Mutating a minibinder against a polymerase nucleotidyl transferase domain

The target was a polymerase nucleotidyl transferase domain-containing protein from Alphaproteobacteria.

Target sequence: MKREDVLAILTRHKSDLKSLGVSRAALFGSVARGTETGDSDIDILIDIDKDLDIGVFEYVGIVQFIESLFTQTVDVANRDGLKAGIRPAIEQEAIYAF

Starting minibinder sequence: SALERAVEQVRSPREVERLLAAALRFLSGSREAMEEILDRFERDENIPPGASPRETASFDRFSRELRELFRALKDRGILSDATIDRVRRRVAQ

A model of the two together, with the target as the first chain:
Amino acid sequence: MKREDVLAILTRHKSDLKSLGVSRAALFGSVARGTETGDSDIDILIDIDKDLDIGVFEYVGIVQFIESLFTQTVDVANRDGLKAGIRPAIEQEAIYAF
Amino acid sequence: SALERAVEQVRSPREVERLLAAALRFLSGSREAMEEILDRFERDENIPPGASPRETASFDRFSRELRELFRALKDRGILSDATIDRVRRRVAQ
């Protein structure tokens, strides 16, 4: 799946994602760089609305919803949970759908 | 309940693997810390305060709920030792 297709899907579901507490969503990793293979995961970076005290069950619901949008394997990462050492690289390559 | 809904939506061991890995990464960005968290959950233990850069009240609630989810999946036979091994490999990458 190409980068543009992933971004279009995320943008199309912006309303639903925001209602679940996702304030921003971006593509990163091999698909964002254009180096993906047929077996590559789709790497999605999300920001959680800072005003929400999110628990595991709300978070799992978000992950499951995002996974349901794609037939390929999705790997969901939360911006605030990124290691300080890798965050700048991920943020540099991230392409935001919203 | 939110727990029952999350458990009911799980369709495969691969889906369990992905969800647990994602939740562990939410708690900690450190590979070593994620492995320690998983080891503690296998022993049915809570995560001590101060184990993660996300050491807030939200962290305590999230970690306790994750332990509950882990235990529930294991008790219902949905989370196997083989799946736990796959989670370890995924977080080690």

Nothing here was measured; every structure and outcome is a computed prediction.

The first step was G29A/E65I, and predicted engagement of the target waned sharply relative to the starting design. Binder G29, in a loop, had made a backbone hydrogen bond with target G81. Binder E65, in helix 4, had hydrogen-bonded to the backbone of target V56 and lain against V56 and F57. Isoleucine cannot form that side-chain bond, which may have mattered, but the variant could not be placed reliably. The starting design remained the template, meaning the best design so far and the base for the next mutations.

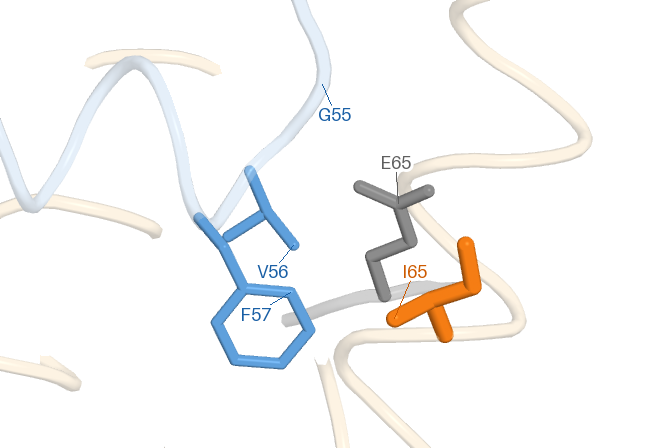
Binder E65I beside target G55, V56 and F57, with the old side chain gray, the new one orange and the target's residues blue. The close-ups each come from a single predicted structure, whose polar contacts are dashed; only those that persist from model to model count as bonds in the text.

For L19M/L69Y, binding was expected to be weaker than the template's. Binder L19, in helix 2, had rested on target V60, V63 and Q64, while binder L69, in helix 4, had only grazed target F57 and V60. A more flexible methionine or a bulkier tyrosine might fit this largely nonpolar surface less well, though there was no dependable model of the complex to check. Neither mutation was kept.

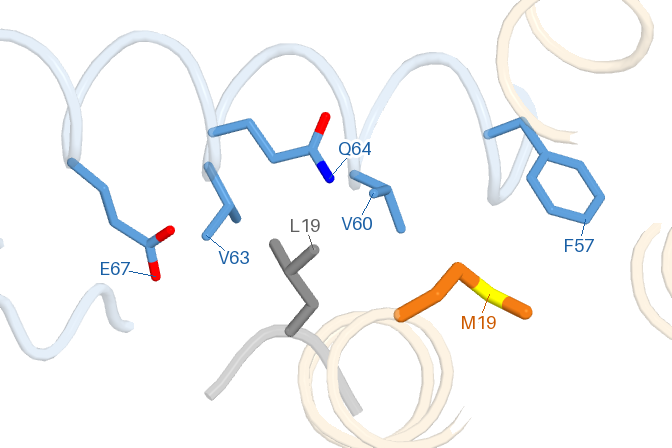
Binder L19M with target V60, V63 and Q64.

The takeaway for Q9F/G29E was that predicted binding deteriorated. Both binder positions lay in loops, Q9 just reaching target Q64 and G29 bonding to the backbone of target G81. The variant's placement was uncertain, and it was dropped. Glycine allows backbone shapes that other residues resist, which could explain why both variants lacking G29 suffered, but each carried a second mutation.

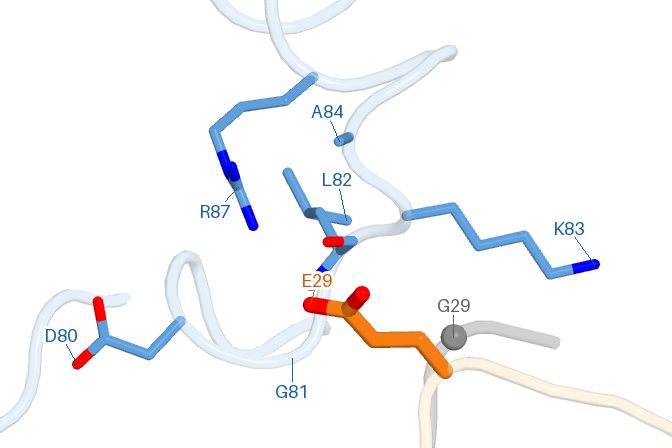
Binder G29E near target D80, G81, L82 and K83.

In a word, the prediction for A2R/L73Y was better, and by a wide margin. Binder A2, in helix 1, had touched target F57. Arginine kept that contact and added a salt bridge to target E58, a natural pairing because its long aliphatic stem can lie on a ring while its charged tip reaches an acid. Binder E15 also gained a hydrogen bond to target Q64. Binder position 73, in helix 4, made no lasting target contact before or after, so R2 seemed the likelier contributor, although it was not tested alone. This variant became the template.

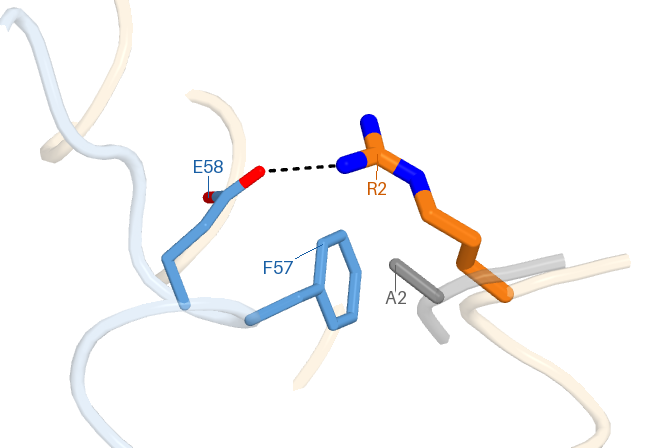
Binder A2R beside target F57 and E58.

With S30Y/F62W, modelled engagement of the target waned, and the template stood. Binder loop position 30 stayed clear of the target. In binder helix 4, F62 had covered target G55, V56 and Y59; tryptophan gave up Y59 and leaned on target I54, hydrogen-bonding to its backbone. Meanwhile binder F26 lost target I54, and binder E15 lost its bond to target Q64. The larger ring may have competed with F26 for the same surface.

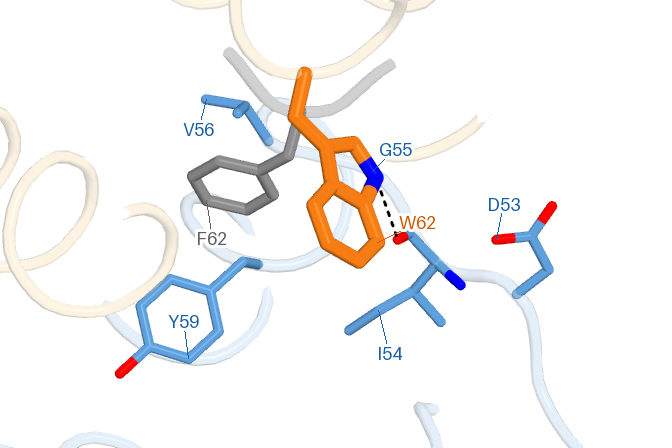
Binder F62W with target I54, G55, V56 and Y59.

R61Y/E65W was expected to bind far more weakly than the template. In binder helix 4, R61 had hydrogen-bonded to the backbone of target D53 and paired with target E58, while binder E65 had held the backbone of target V56. No trustworthy bound arrangement emerged, and the variant was set aside. Bulky aromatics plausibly could not reproduce these polar links, which depend on charge and geometry.

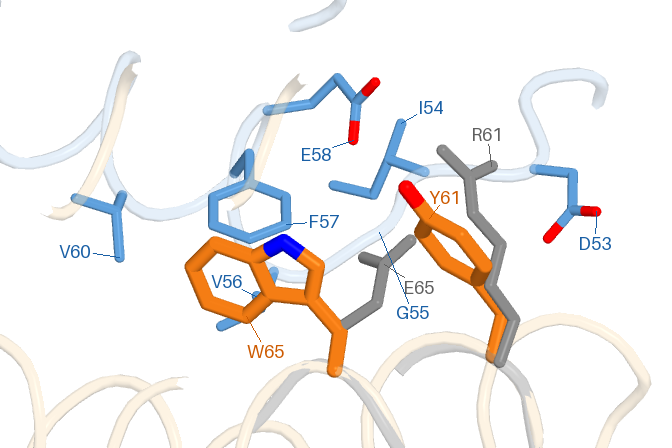
Binder R61Y/E65W, laid onto the earlier design's pose, near target D53, V56, F57 and E58.

For R25N/F26I, the upshot was that computed binding deteriorated greatly. In binder helix 2, position 25 exchanged a salt bridge with target D75 for contact with target G81. Binder position 26 kept target Y59 and N78 but no longer reached I54, and binder E15 let go of target Q64. New contacts appeared too, including a salt bridge from binder R90 to target D75, so the contacts did not readily explain so large a drop. The template was unchanged.

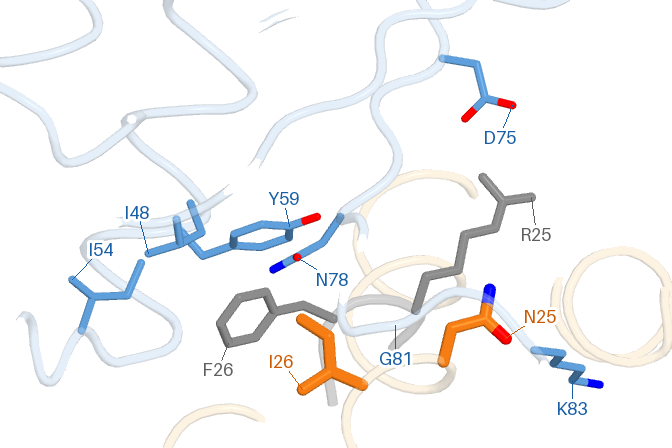
Binder R25N/F26I among target I54, Y59, D75, N78 and G81.

Summed up in a word, R18D/S28N was predicted to be worse, and it was discarded. Binder R18, in helix 2, had formed a salt bridge with target E67, whereas the short, negative aspartate found no stable partner. Binder loop position 28 still only brushed target G81. Binder L19 came away from target V63 and Q64, and binder E15 from Q64, suggesting that this stretch of helix had loosened.

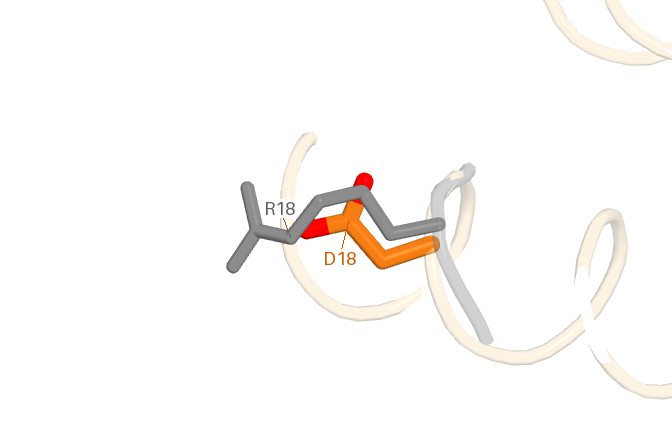
Binder R18D, with the old binder laid onto the new pose and no target residue near enough to draw.

Engagement of the target by E15Q/R61E was predicted to fall steeply. In binder helix 2, E15 had hydrogen-bonded to target Q64, but glutamine merely skimmed target Q64 and E67. Glutamate at binder position 61 lost both the bond to the target D53 backbone and the salt bridge with target E58. An acid was probably unwelcome beside those acidic residues, though the two mutations' effects could not be separated. Neither was carried forward.

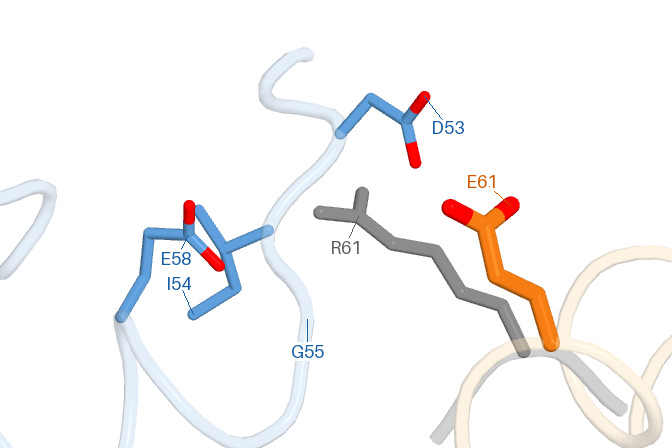
Binder R61E with target D53, I54, G55 and E58.

For F62L/G77M, expected binding was much weaker than that of the template, which stayed in place. Binder F62 had lain over target G55, V56 and Y59, while binder G77 sat in a loop without regular target contact. Leucine might have covered that patch poorly, or methionine might have strained the loop, but the modelled complex was too uncertain to tell.

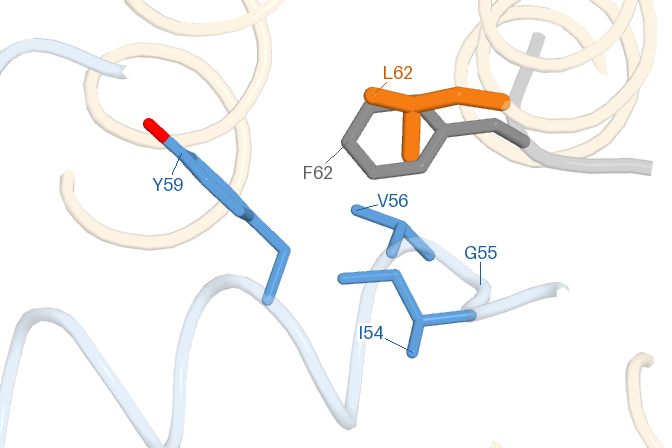
Binder F62L beside target I54, G55, V56 and Y59.

The takeaway for R18Y/F26G was that predicted binding held about steady. At binder position 18, tyrosine replaced the salt bridge with a hydrogen bond to target E67 and lay against Q64 and E67. Binder G26 lost the ring's contacts with target I54, Y59 and N78, but its backbone bonded to N78. The binder shifted, its L19 leaving target V63 and Q64 for F57 and its R61 settling on target D53 and I54. Gains apparently offset losses, and the template was retained.

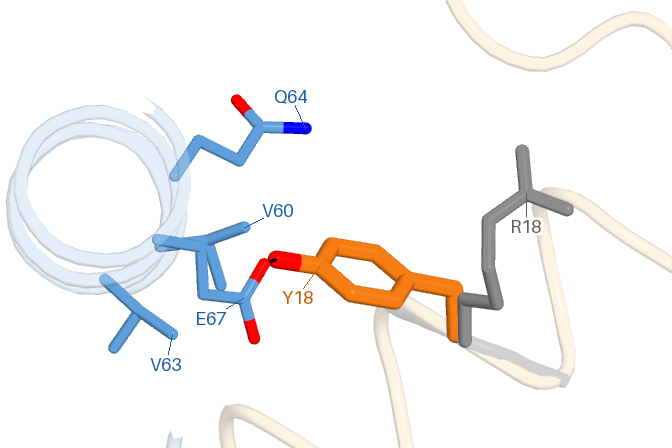
Binder R18Y near target Q64 and E67, with the old binder laid onto the new pose.

The one-word prediction for R18A/F26E was worse. Alanine at binder position 18 offered nothing in place of the salt bridge to target E67. The binder shifted here too, bringing its E26 against target V60 and V63 and close to the like charge of E67, while binder R2 lost its salt bridge to target E58. A carboxylate on nonpolar surface beside another acid was probably costly. The pair was not adopted.

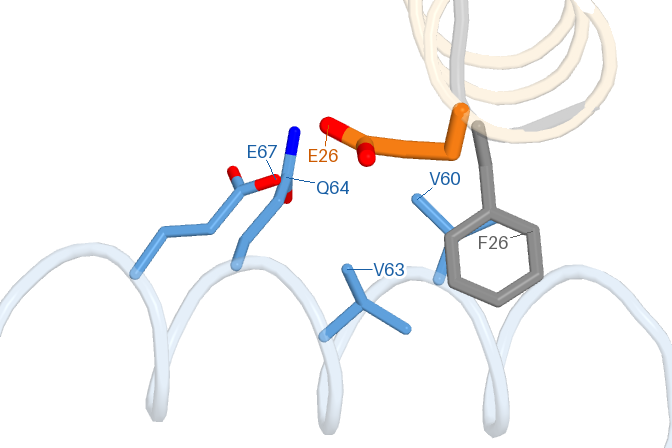
Binder F26E near target V60, V63 and E67, with the old binder laid onto the new pose.

With F62Q/T83V, computed engagement of the target intensified. Binder Q62 traded aromatic packing for a hydrogen bond to the backbone of target I54, and binder F26 moved onto target G55 and V56, leaving N78. Binder position 83, in helix 5, remained away from the interface. Salt bridges from binder R25 to target D75 and from binder R61 to target E58 disappeared, so neither looked essential. Glutamine may have offered a polar group that leucine lacked without tryptophan's bulk, though T83V could also have helped. Both mutations entered the template.

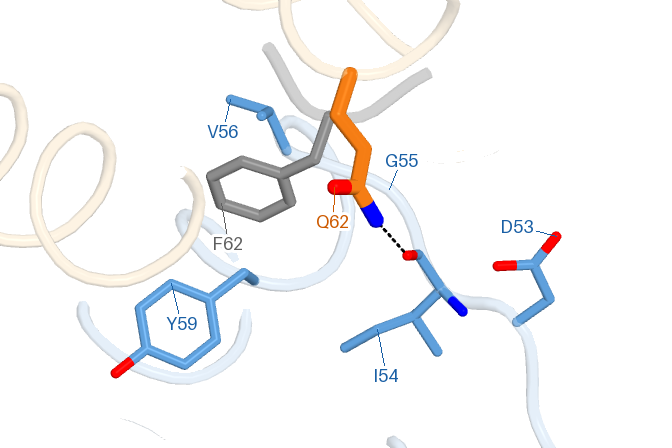
Binder F62Q with target I54, G55, V56 and Y59.

For L19F/E65D, binding was expected to be far weaker than the new template's. Binder F19 touched target F57 and V60, giving up V63 and Q64. Binder D65, a carbon shorter than glutamate, kept target F57 but lost both its packing and its backbone bond with V56. Binder L66 also lost target V56, and binder R61 its salt bridge with target D53. Binder Q62 picked up the V56 backbone and binder R25 regained target D75, evidently without compensating. Side-chain shape and reach seemed to matter even with chemical class preserved, and the variant was dropped.

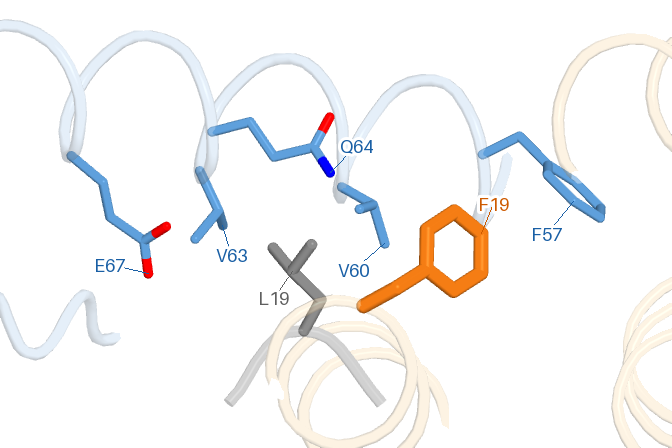
Binder L19F beside target F57, V60, V63 and Q64.

The upshot of A22H/S58R was that predicted binding improved. In binder helix 2, A22 had scarcely reached target Y59 and V63, whereas histidine nestled against target V63 and V76. Binder position 58, in helix 4, only glanced off target D53 as either serine or arginine. The ring probably filled space that alanine had left empty, although extra positive charge near D53 may have contributed. This variant became the template.

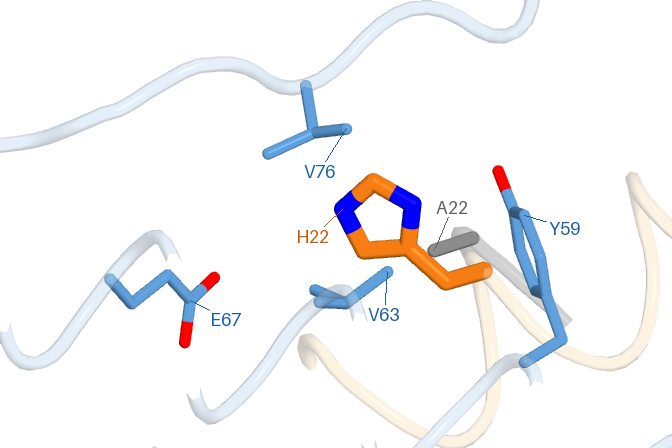
Binder A22H with target Y59, V63, E67 and V76.

Put briefly, the prediction for H22V/E65M was much worse, and the template stood. The step removed the binder histidine lying on target V63 and V76, along with the glutamate bonded to the target V56 backbone. The variant had no reliable position on the target. Methionine, like isoleucine and tryptophan earlier, lacks the carboxylate that made that bond, and the smaller, branched valine may have added to the cost.

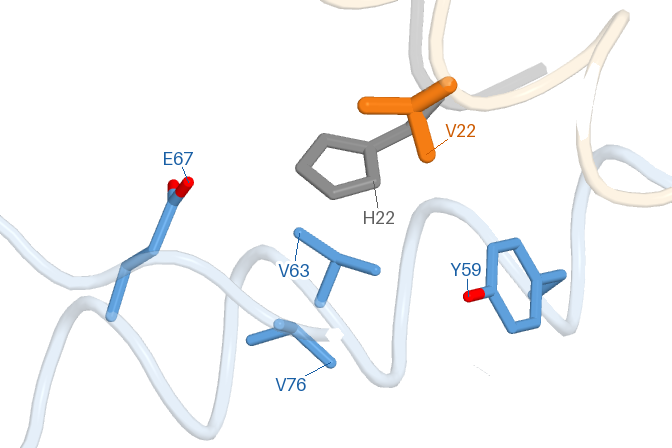
Binder H22V beside target Y59, V63, E67 and V76.

Modelled engagement of the target by R2M/E68D waned markedly. Binder M2 lay against target F57 and E58 but could not form arginine's salt bridge. In binder helix 4, E68 had touched target F57, and the shorter aspartate lost that contact. A hydrogen bond from binder Q62 to the target I54 backbone, absent in the template, reappeared. It apparently did not make up for the losses around F57 and E58, and neither mutation was kept.

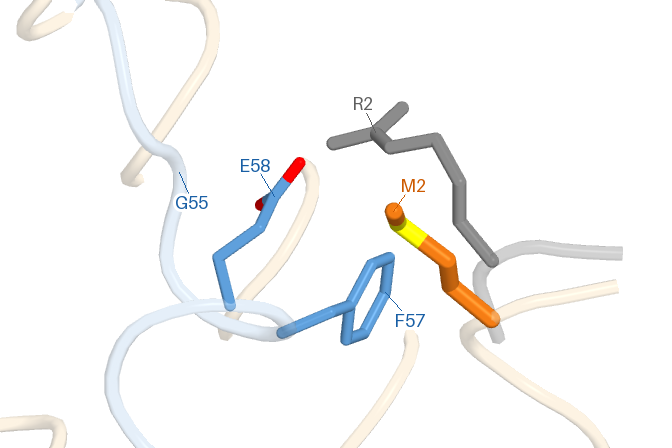
Binder R2M with target G55, F57 and E58.

R2A/F26R was expected to bind much more weakly than the template. Returning binder position 2 to alanine preserved contact with target F57 but removed the salt bridge to E58, and binder A6 lost F57. Binder R26 bonded to the target I54 backbone and lay on I54 and Y59, leaving G55 and V56, while binder Q62 gained contacts with I54 and V56. The result again suggested a role for R2, though F26R may have shared the blame. The template did not change.

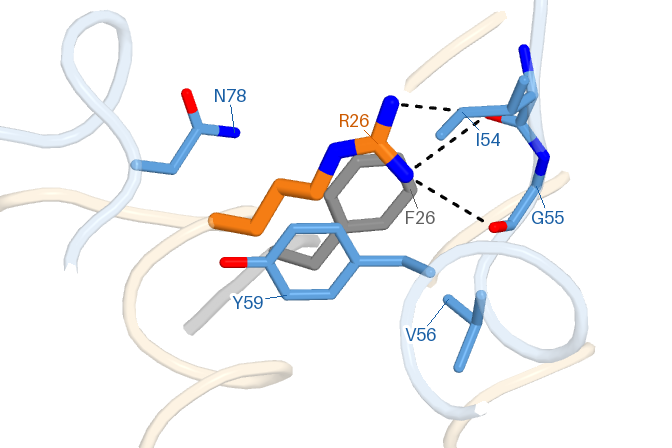
Binder F26R among target I54, G55, V56 and Y59.

The best design overall carried A2R/A22H/S58R/F62Q/L73Y/T83V. It was predicted to bind far better than the starting design, and its interface was modelled with confidence.

Final sequence: SRLERAVEQVRSPREVERLLAHALRFLSGSREAMEEILDRFERDENIPPGASPRETARFDRQSRELRELFRAYKDRGILSDAVIDRVRRRVAQ

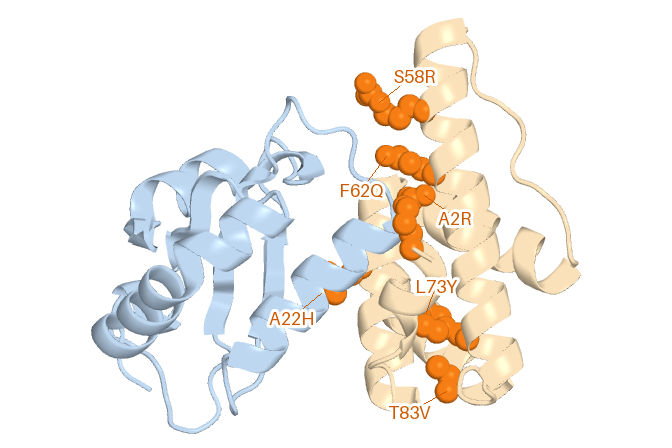
The whole final complex, with the target pale blue, the binder pale orange and side chains that differ from the start as orange spheres.

The predictions favored a binder that covered the target's nonpolar helical face and met the surrounding acids with positive charge. Binder R2, L3, A6, E68 and L69 gathered around target F57, binder L66 lay on target V56, and binder L19 spanned target V60, V63 and Q64. Binder H22 extended the coverage to target V76, and binder F26 covered target G55, V56 and Y59. Binder arginines 2, 18 and 61 paired with target E58, E67 and D53, respectively, although tyrosine at 18 was tolerated alongside glycine at 26. Glutamate was favored at binder position 65, where it reached the target V56 backbone despite the nearby charge of E58; every variant that replaced it fared far worse. At binder position 62, the glutamine variant outdid those with phenylalanine, tryptophan or leucine.

Because mutations came in pairs, these individual preferences remain inferences. With that caution, the predictions favored keeping binder R2, L19, G29 and E65, and avoiding acids at binder positions 18, 26 and 61, larger residues at 19, and a shortening to aspartate at 65 or 68.